Biochemist: How does an antibody grip a helical surface where leucines and aromatic rings lie among charged and polar side chains? That is the problem posed by this HTH luxR-type domain-containing protein from Dyadobacter.

Target: MSENSLLTFLDNNNSWQDLAQLLRLTKREWEVVVLLSRGLGTSDIATIICVEPKSVDNYRCKIAGKLKLKGRNKLFFYCLYNRDMLEQIYRQLLSI

Starting antibody Fv: VH: EVQLLESGGGLVQPGGSLRLSCAASGITSDNLTFMYWVRQAPGKGLEWIGSILDSPNDFTYYADSAKGRFTISRDNSKNTLYLQMNSLRAEDTAVYYCARLQLGTTESEYLWGQGTLVTVSS VL: DIQMTQSPSSLSASVGDRVTITCQASESDDWGSLAWYQQKPGKAPKLLIYRASTLQSGVPSRFSGSGSGTDFTLTISSLQPEDFATYYCQQFNIERDFTYTFGGGTKVEIK

Modelled complex:
């Protein structure tokens, strides 16, 4: 029983350029990305990371800018569709 | 067993160029891997020069001291890392180390080579 | 650029002494990616501690790391003859293009 490798996913989905941009996110921004990938909205995320909802909206704006995902709900759907990739990258970054 | 081995050091005149190599044997990974160059001038501390993310496009990052003069690259097989050094100056005299950071799911792996000496002198 | 200030620059100690070395970063790294290295003359640096406090495999338990944010400490609880070396802290800053910033080093000499 094996999981798909992160590297295989990046190759198969031509996502290496996304990785370059994702690696510029702060740890706080990554926490928001991972929670978005799990389907959580701004108010739930704010509760989990113990900040005001406005702060989460600010994080989402910054992330969307860095990832060039401008538009209504583009960041949210990006995170949902790429959940497994995003969680694997985050887990590896935490290992440093 | 994974091992890093630097080569290509030597004596070079100011203004000259030199290419260092780092041979990496036994590298296989399903995880994100960074390689980097660090130098150490005689009697001085360690100085990061630049990094490369192991990927089809080989994303590179450089310290301010290296930008414009040094270039990190790899061969087509991805088994050899290069440091191209141009417009060399006396202050570039140092032992140059190749190093690897391989990320994991619970812990990362750090590996260093033995170093190769570059001397920039008339 | 990030600066790492390491103290002291050198110290003299006897076998059995408790040795404490400090490192201060000019900016915090939220990932906690601070490492400690040991280097002996003519040798490559050897990793001792990563993630501020995690002991690398094969490193004796007399070495320990602590701290967070900008202030970090390496402690050798009972100095041994093989511990006379130069020690470096290093911050791996993910958010700044995986930059590696080293402290100036601490030389530990036999008294």
């Amino acid at each position: 029983m094996s999981e798909n490798s992160l590297l295989t996913f990046l190759d198969n989905n031509n996502s290496w350029q996304d990785l370059a941009q994702l690696l510029r996110l702060t740890k706080r921004e990554w926490e928001v990305v991972v929670l978005l990938s799990r389907g959580l909205g701004t108010s739930d995320i704010a509760t989990i990371i113990c900040v005001e909802p406005k702060s989460v909206d600010n994080y989402r704006c910054k992330i969307a800018g860095k990832l060039k995902l401008k538009g209504r709900n583009k960041l949210f759907f990006y995170c949902l569709y790429n959940r497994d990739m995003l969680e694997q990258i985050y887990r590896q970054l935490l290992s440093i | 067993e994974v091992q890093l081995l630097e080569s290509g050091g030597g004596l070079v005149q100011p203004g000259g160029s030199l290419r260092l190599s780092c041979a990496a044997s036994g590298i296989t990974s399903d995880n994100l891997t960074f390689m980097y160059w660090v130098r150490q001038a005689p009697g001085k501390g360690l100085e990061w020069i630049g990094s490369i993310l192991d990927s089809p496009n080989d994303f590179t990052y450089y310290a301010d001291s290296a930008k414009g003069r040094f270039t990190i690259s790899r061969d087509n097989s991805k088994n050899t890392l290069y440091l191209q050094m141009n417009s060399l100056r006396a202050e570039d005299t140092a032992v140059y180390y190749c190093a690897r950071l391989q990320l994991g799911t619970t812990e990362s792996e750090y590996l260093w080579g033995q170093g190769t000496l570059v001397t920039v002198s008339s | 650029d990030i600066q790492m200030t390491q103290s002291p620059s050198s110290l003299s100690a006897s076998v059995g002494d408790r040795v404490t070395i400090t490192c201060q970063a000019s900016e915090s790294d939220d990932w906690g990616s601070l490492a400690w290295y040991q280097q002996k003359p003519g040798k490559a640096p050897k990793l001792l501690i990563y993630r501020a406090s995690t002991l690398q495999s094969g490193v004796p338990s007399r070495f320990s790391g602590s701290g967070s944010g900008t202030d970090f400490t390496l402690t050798i609880s009972s100095l041994q003859p093989e511990d006379f070396a130069t020690y470096y802290c290093q911050q791996f800053n993910i958010e700044r293009d995986f930059t590696y910033t080293f402290g100036g080093g601490t030389k530990v000499e036999i008294k």

Structural biologist: All the structures and outcomes here are computed, so each verdict comes from a prediction and not an assay. Numbering runs sequentially along each chain. H: and L: mark the antibody's heavy and light chains, and residues without a prefix are the target's. Each design is compared with the template, the best design so far.

Biochemist: How is binding affected by H:Gly104 to His with H:Ser108 to His?

Structural biologist: Negatively, the prediction says. Both original residues sit in CDR-H3 and hydrogen-bond to the target's Ser95, the glycine through its backbone. With the histidines, no reliable pose emerges. The rings may crowd this spot, but I can't blame either separately.

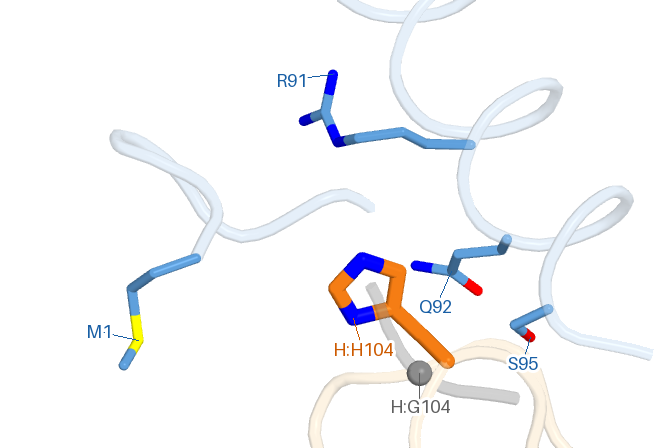
H:Gly104 to His near the target's Arg91, Gln92 and Ser95, with the old side chain gray, the new one orange and target residues blue. Here and below, any dashes link polar atoms that lie close in one sampled model; the description keeps to bonds found in a majority of the models.

Biochemist: Tell me plainly whether L:Ser33 to Ala helps or harms.

Structural biologist: Neither, really, as modelled. This CDR-L1 serine grazes Ile96, the target's last residue, and alanine packs against it. That small nonpolar contact apparently adds little, so serine stays.

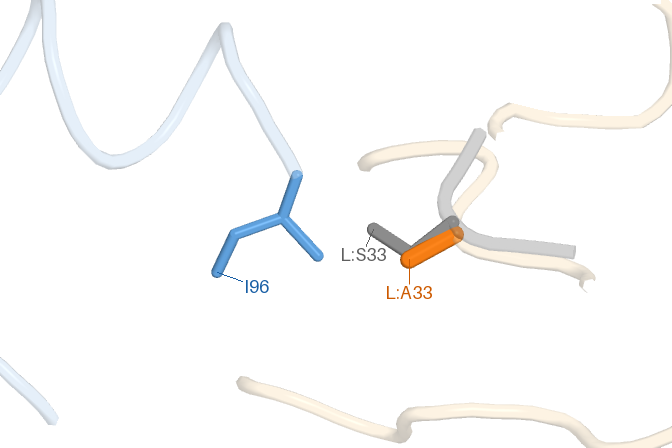
L:Ser33 to Ala beside the target's Ile96.

Biochemist: Say whether H:Leu53 to Phe with H:Gly104 to Trp raises binding.

Structural biologist: It doesn't; predicted binding falls steeply. The CDR-H2 leucine lightly touches Leu19 and Leu23, and the glycine bonds to Ser95. With both replaced, the complex can't be placed with confidence. Aromatic rings can suit leucine surfaces, but one or both may lack room here.

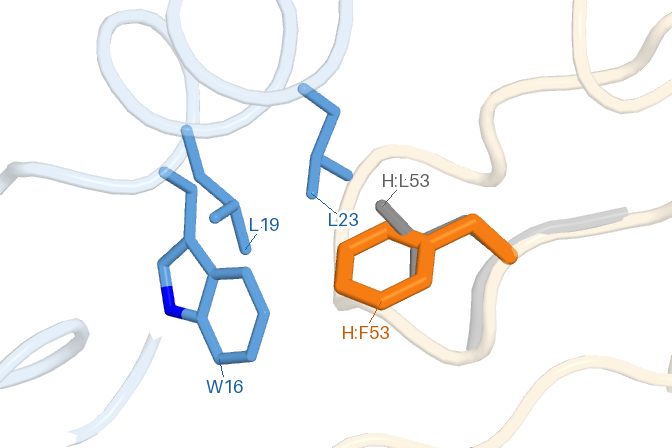
H:Leu53 to Phe with the target's Trp16, Leu19 and Leu23.

Biochemist: What does H:Ser108 to Pro do to binding?

Structural biologist: It improves it in the prediction. Serine's hydrogen bonds to Ser95 give way to proline packing against Ser95 and Ile96. Proline restricts the backbone, so it may steady CDR-H3 while offering a nonpolar face to the target's tail. This becomes the template.

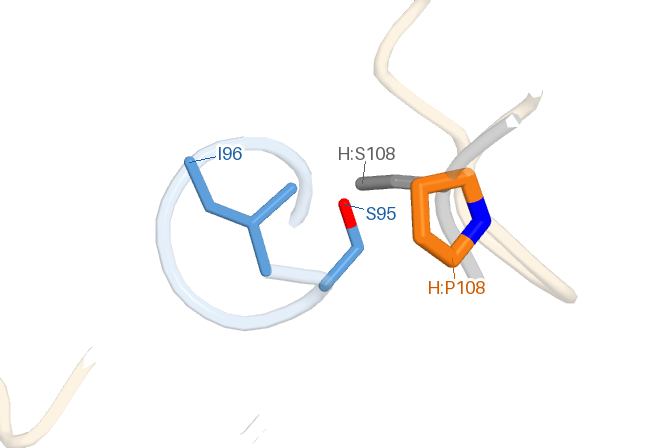
H:Ser108 to Pro beside the target's Ser95 and Ile96.

Biochemist: Does H:Leu32 to Asn with L:Trp31 to Gln help or harm?

Structural biologist: It harms predicted binding badly. In CDR-H1, the leucine packs against Leu6 and Leu19 and makes a backbone hydrogen bond to Gln92. In CDR-L1, the tryptophan spreads across Thr26, Lys27, Trp30, Tyr90, Leu93 and Leu94. The variant has no dependable pose. Amides are probably poor substitutes on such greasy patches, though the pair hides each one's share.

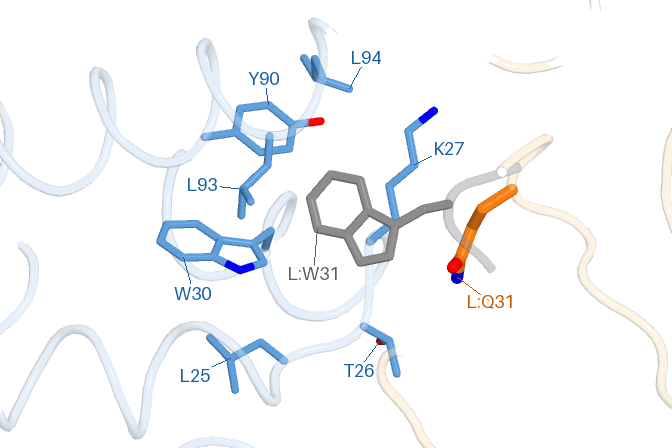
L:Trp31 to Gln, laid onto the template's pose, with the target's Lys27, Trp30, Tyr90, Leu93 and Leu94.

Biochemist: Say whether H:Leu101 to Ile with L:Glu95 to Arg raises binding.

Structural biologist: It doesn't; computed binding is flat. In CDR-H3, isoleucine drops the leucine's contact with Ile96. In CDR-L3, arginine lies along Arg24, Leu25 and Thr26, where glutamate meets just Thr26. H:Pro108 also leaves Ile96, and L:Trp31 leaves Thr26. Gains and losses may cancel, and neither change is kept.

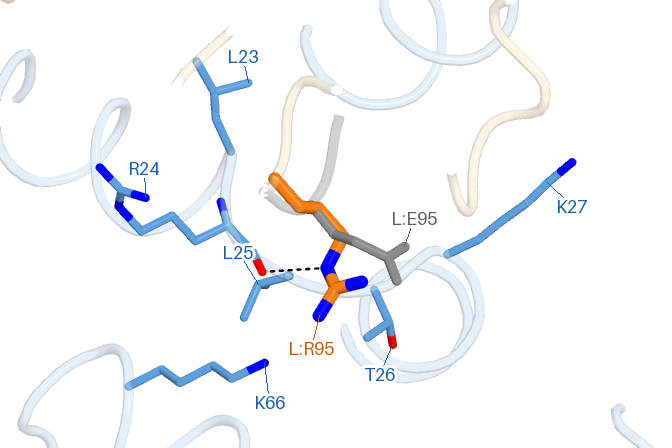
L:Glu95 to Arg near the target's Arg24, Leu25 and Thr26.

Biochemist: How is binding affected by H:Ser29 to Phe?

Structural biologist: Negatively, in the model. Either residue at this CDR-H1 position only brushes Leu7, so the ring gains nothing. Meanwhile H:Asp30 loses Ser5, and H:Leu101 and H:Pro108 lose Ile96, suggesting a wider shift in the fit.

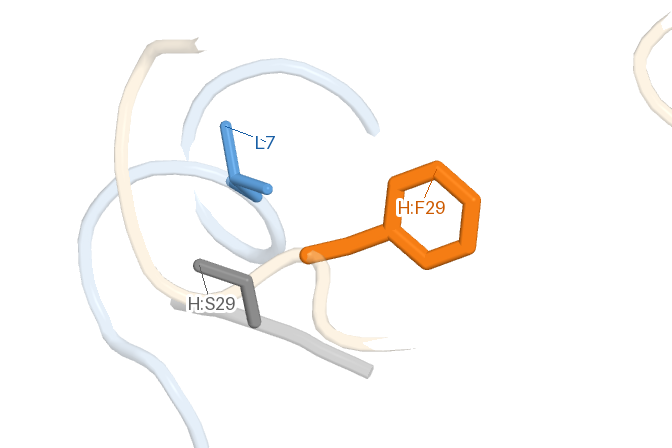
H:Ser29 to Phe near the target's Leu7.

Biochemist: Tell me whether H:Asn31 to Gly with H:Asp54 to Leu helps or harms.

Structural biologist: It helps, by prediction, and both changes enter the template. Asparagine in CDR-H1 packs against Gln92 and hydrogen-bonds to it, while glycine merely skims Gln92 and Leu7. In CDR-H2, leucine grazes Trp16 just as aspartate does. H:Leu103 loses Leu93, and H:Gly104 its bond to Ser95. The contacts don't explain the gain; backbone freedom or shedding a charge near Trp16 might.

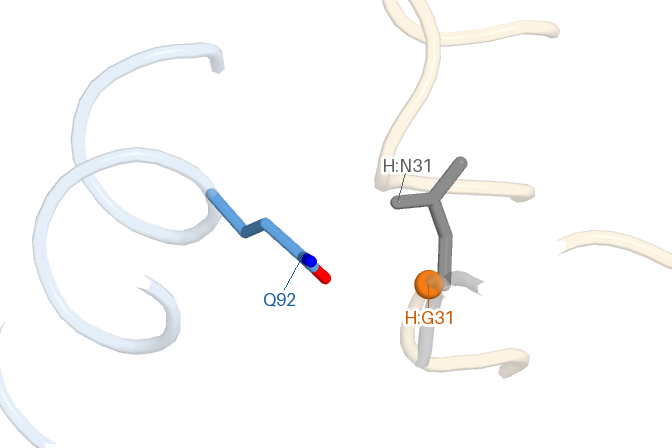
H:Asn31 to Gly beside the target's Gln92.

Biochemist: On this template, does H:Ser29 to Phe raise binding?

Structural biologist: It doesn't; it lowers predicted binding sharply. The ring still hardly reaches Leu7. H:Leu101 and H:Pro108 again lose Ile96, and now H:Leu53 loses Leu19. The repeat suggests that phenylalanine here disturbs packing elsewhere.

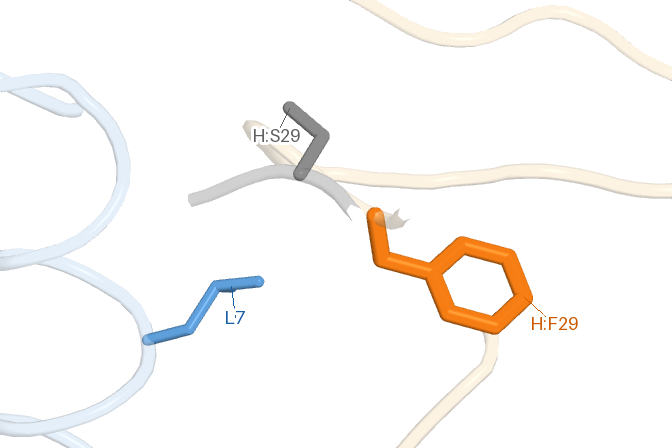
H:Ser29 to Phe on the updated template, near the target's Leu7.

Biochemist: How does binding respond to H:Ser55 to Ile?

Structural biologist: It is predicted to weaken. Both residues pack against Trp16 from CDR-H2. L:Glu95 gains a hydrogen bond to the Lys27 backbone, but L:Asp30 loses its own, along with its Thr26 contact, and H:Leu53 leaves Leu19. A branched side chain may fit poorly where serine already reaches the ring.

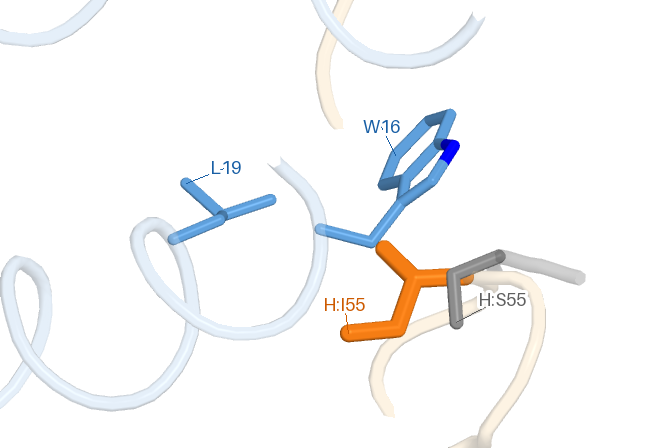
H:Ser55 to Ile with the target's Trp16 and Leu19.

Biochemist: Plainly, does L:Phe98 to Leu help or harm?

Structural biologist: It helps in the model, and joins the template. The CDR-L3 phenylalanine rests on Leu23, which leucine scarcely touches. However, H:Phe34 and L:Ile94 now pack against Leu23, and L:Glu95 against Arg24, although L:Asp30 loses its hold on Thr26, Lys27 and Arg28. I infer that the smaller side chain lets its neighbors close in.

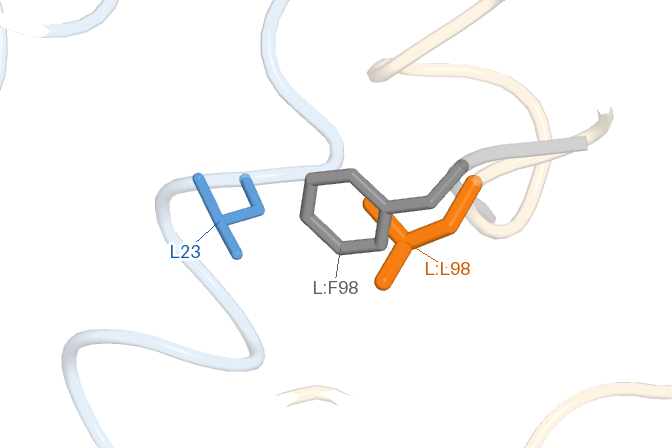
L:Phe98 to Leu beside the target's Leu23.

Biochemist: Say whether L:Glu95 to Asp raises binding.

Structural biologist: It doesn't; predicted binding holds level. The shorter acid keeps Arg24 and adds Thr26. L:Trp31 gains a hydrogen bond to the Leu25 backbone, while L:Ile94 loses Leu93. Given the arginine design too, this position seems tolerant. Glutamate stays.

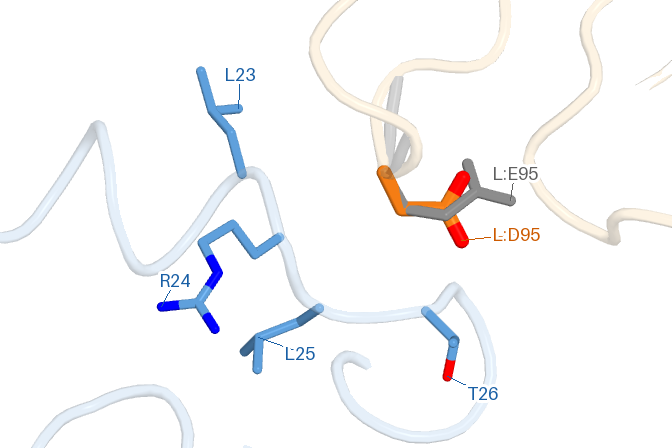
L:Glu95 to Asp near the target's Arg24 and Thr26.

Biochemist: How is binding affected by H:Gly104 to Leu with H:Pro108 to Ile?

Structural biologist: Negatively, as computed. Leucine makes a backbone hydrogen bond to Ser95, where this template's glycine just grazes Gln92, and isoleucine meets Ser95 as proline does. H:Leu103 gains Leu93 and L:Asp30 bonds to Lys27, but H:Leu101 loses Ile96 and L:Ile94 loses Leu93. Glycine and proline have unusual backbone preferences, so replacing them may reshape the loop.

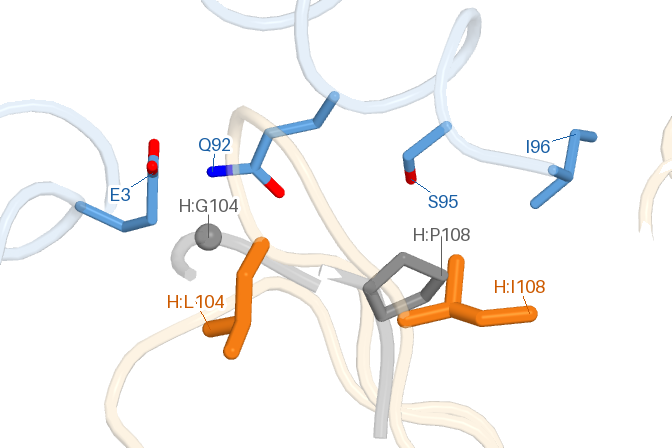
H:Pro108 to Ile and H:Gly104 to Leu near the target's Gln92, Ser95 and Ile96.

Biochemist: Tell me whether H:Ser55 to Val with H:Leu103 to Gln helps or harms.

Structural biologist: It does severe harm to predicted binding. Valine keeps the Trp16 contact. In CDR-H3, glutamine trades leucine's packing against Gln92 and Ile96 for a hydrogen bond to Gln92. H:Phe34 moves from Leu23 to Ile96, H:Leu32 loses Leu19, and H:Phe59 loses Trp16. The bond apparently can't repay the lost packing, and either change could be responsible.

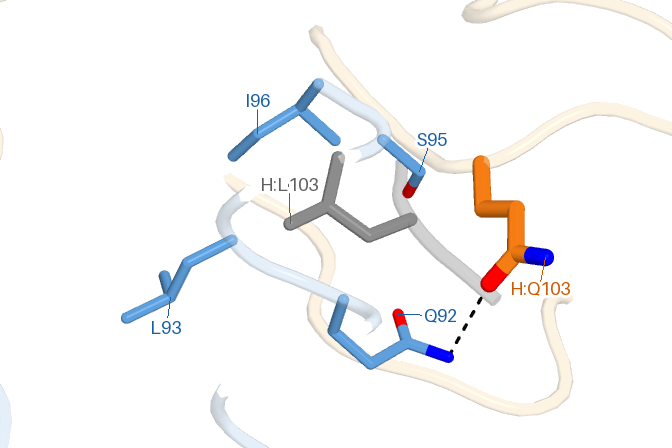
H:Leu103 to Gln with the target's Gln92, Leu93, Ser95 and Ile96.

Biochemist: Does H:Gly31 to Lys raise binding?

Structural biologist: No, the model has it lower. Like glycine, lysine makes only glancing contact with Leu7 and Gln92. H:Leu32 gains Gln92, H:Leu103 gains Leu93 and L:Trp31 gains Ile96, but H:Leu101 loses Ile96 and L:Ile94 loses Leu93. The loop may depend on glycine's flexibility.

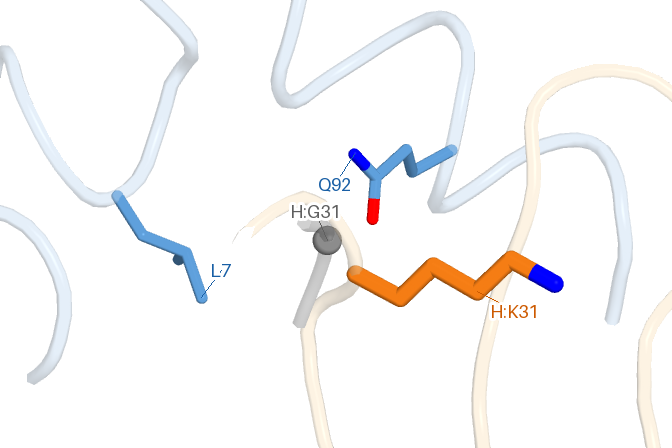
H:Gly31 to Lys near the target's Leu7 and Gln92.

Biochemist: How is binding affected by L:Ile94 to Leu?

Structural biologist: Negatively, in the prediction. Both isomers pack against Leu23 and Leu93 from CDR-L3, so the contacts don't account for it. Isoleucine branches closer to the backbone, which may give a snugger fit.

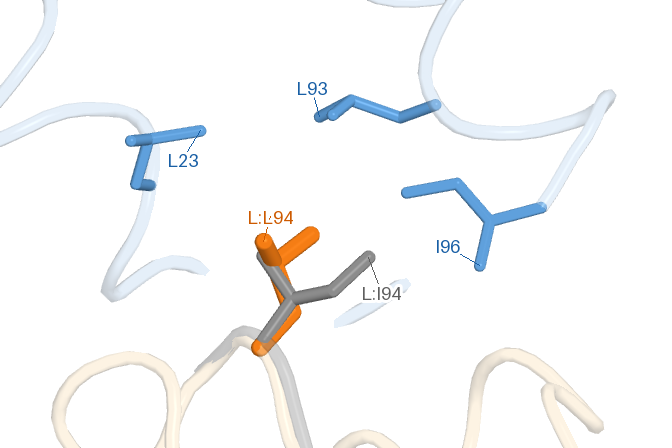
L:Ile94 to Leu with the target's Leu23, Leu93 and Ile96.

Biochemist: Tell me plainly whether H:Gly31 to Asp helps or harms.

Structural biologist: It harms computed binding. Aspartate packs against Gln92 and hydrogen-bonds to it, as the original asparagine does. H:Gly104 regains its Ser95 bond, H:Leu103 gains Leu93 and L:Trp31 gains Ile96, yet H:Leu101 again loses Ile96. Since both charges fare worse than glycine, having a side chain here may itself be the cost.

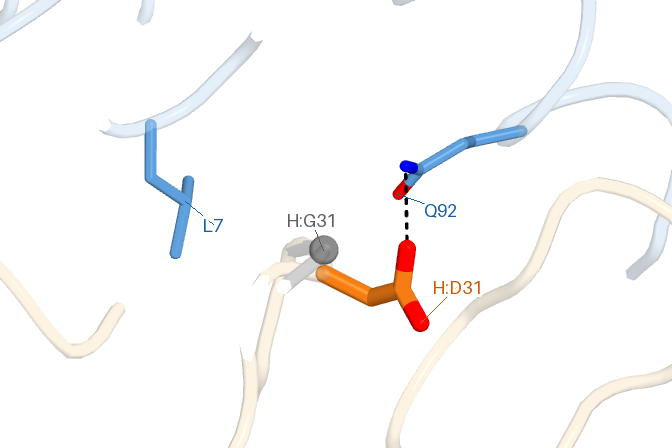
H:Gly31 to Asp near the target's Leu7 and Gln92.

Biochemist: Which design comes out best overall?

Structural biologist: The template carrying H:Asn31 to Gly, H:Asp54 to Leu, H:Ser108 to Pro and L:Phe98 to Leu. Its interface is modelled with confidence, and its predicted binding is far better than the starting antibody's.

Final design: VH: EVQLLESGGGLVQPGGSLRLSCAASGITSDGLTFMYWVRQAPGKGLEWIGSILLSPNDFTYYADSAKGRFTISRDNSKNTLYLQMNSLRAEDTAVYYCARLQLGTTEPEYLWGQGTLVTVSS VL: DIQMTQSPSSLSASVGDRVTITCQASESDDWGSLAWYQQKPGKAPKLLIYRASTLQSGVPSRFSGSGSGTDFTLTISSLQPEDFATYYCQQFNIERDLTYTFGGGTKVEIK

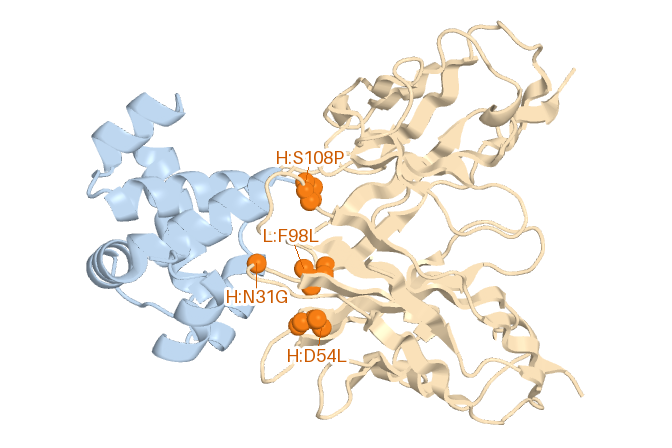
The whole final complex, with the target pale blue, the binder pale orange and side chains that differ from the start as orange spheres.

Biochemist: So what does this target want from a binder?

Structural biologist: The predictions favor closely fitted nonpolar packing. H:Leu32 and H:Leu53 cover Leu19, H:Phe34 meets Leu23, and L:Ile94 bridges Leu23 and Leu93. Trp16 takes the small H:Ser55 alongside H:Pro56 and H:Phe59, while the broad ring of L:Trp31 spans the patch around Trp30, Tyr90 and Leu94. At the target's tail, H:Leu101, H:Leu103 and L:Phe92 surround Ile96, H:Pro108 rests on Ser95, and L:Ser33 and L:Arg51 hydrogen-bond to the backbone. Several of these are never varied alone, so their roles are read from the structure.

The predictions also favor glycine at H:31, proline at H:108, leucine over phenylalanine at L:98 and isoleucine over leucine at L:94, with some latitude at L:33 and L:95. They argue against phenylalanine at H:29, branching at H:55 and charge at H:31. On evidence from paired changes only, they also discourage bulk at H:104 and amides in place of H:Leu32, H:Leu103 or L:Trp31. An extra hydrogen bond is no reason by itself to keep a change, especially if nearby packing loosens.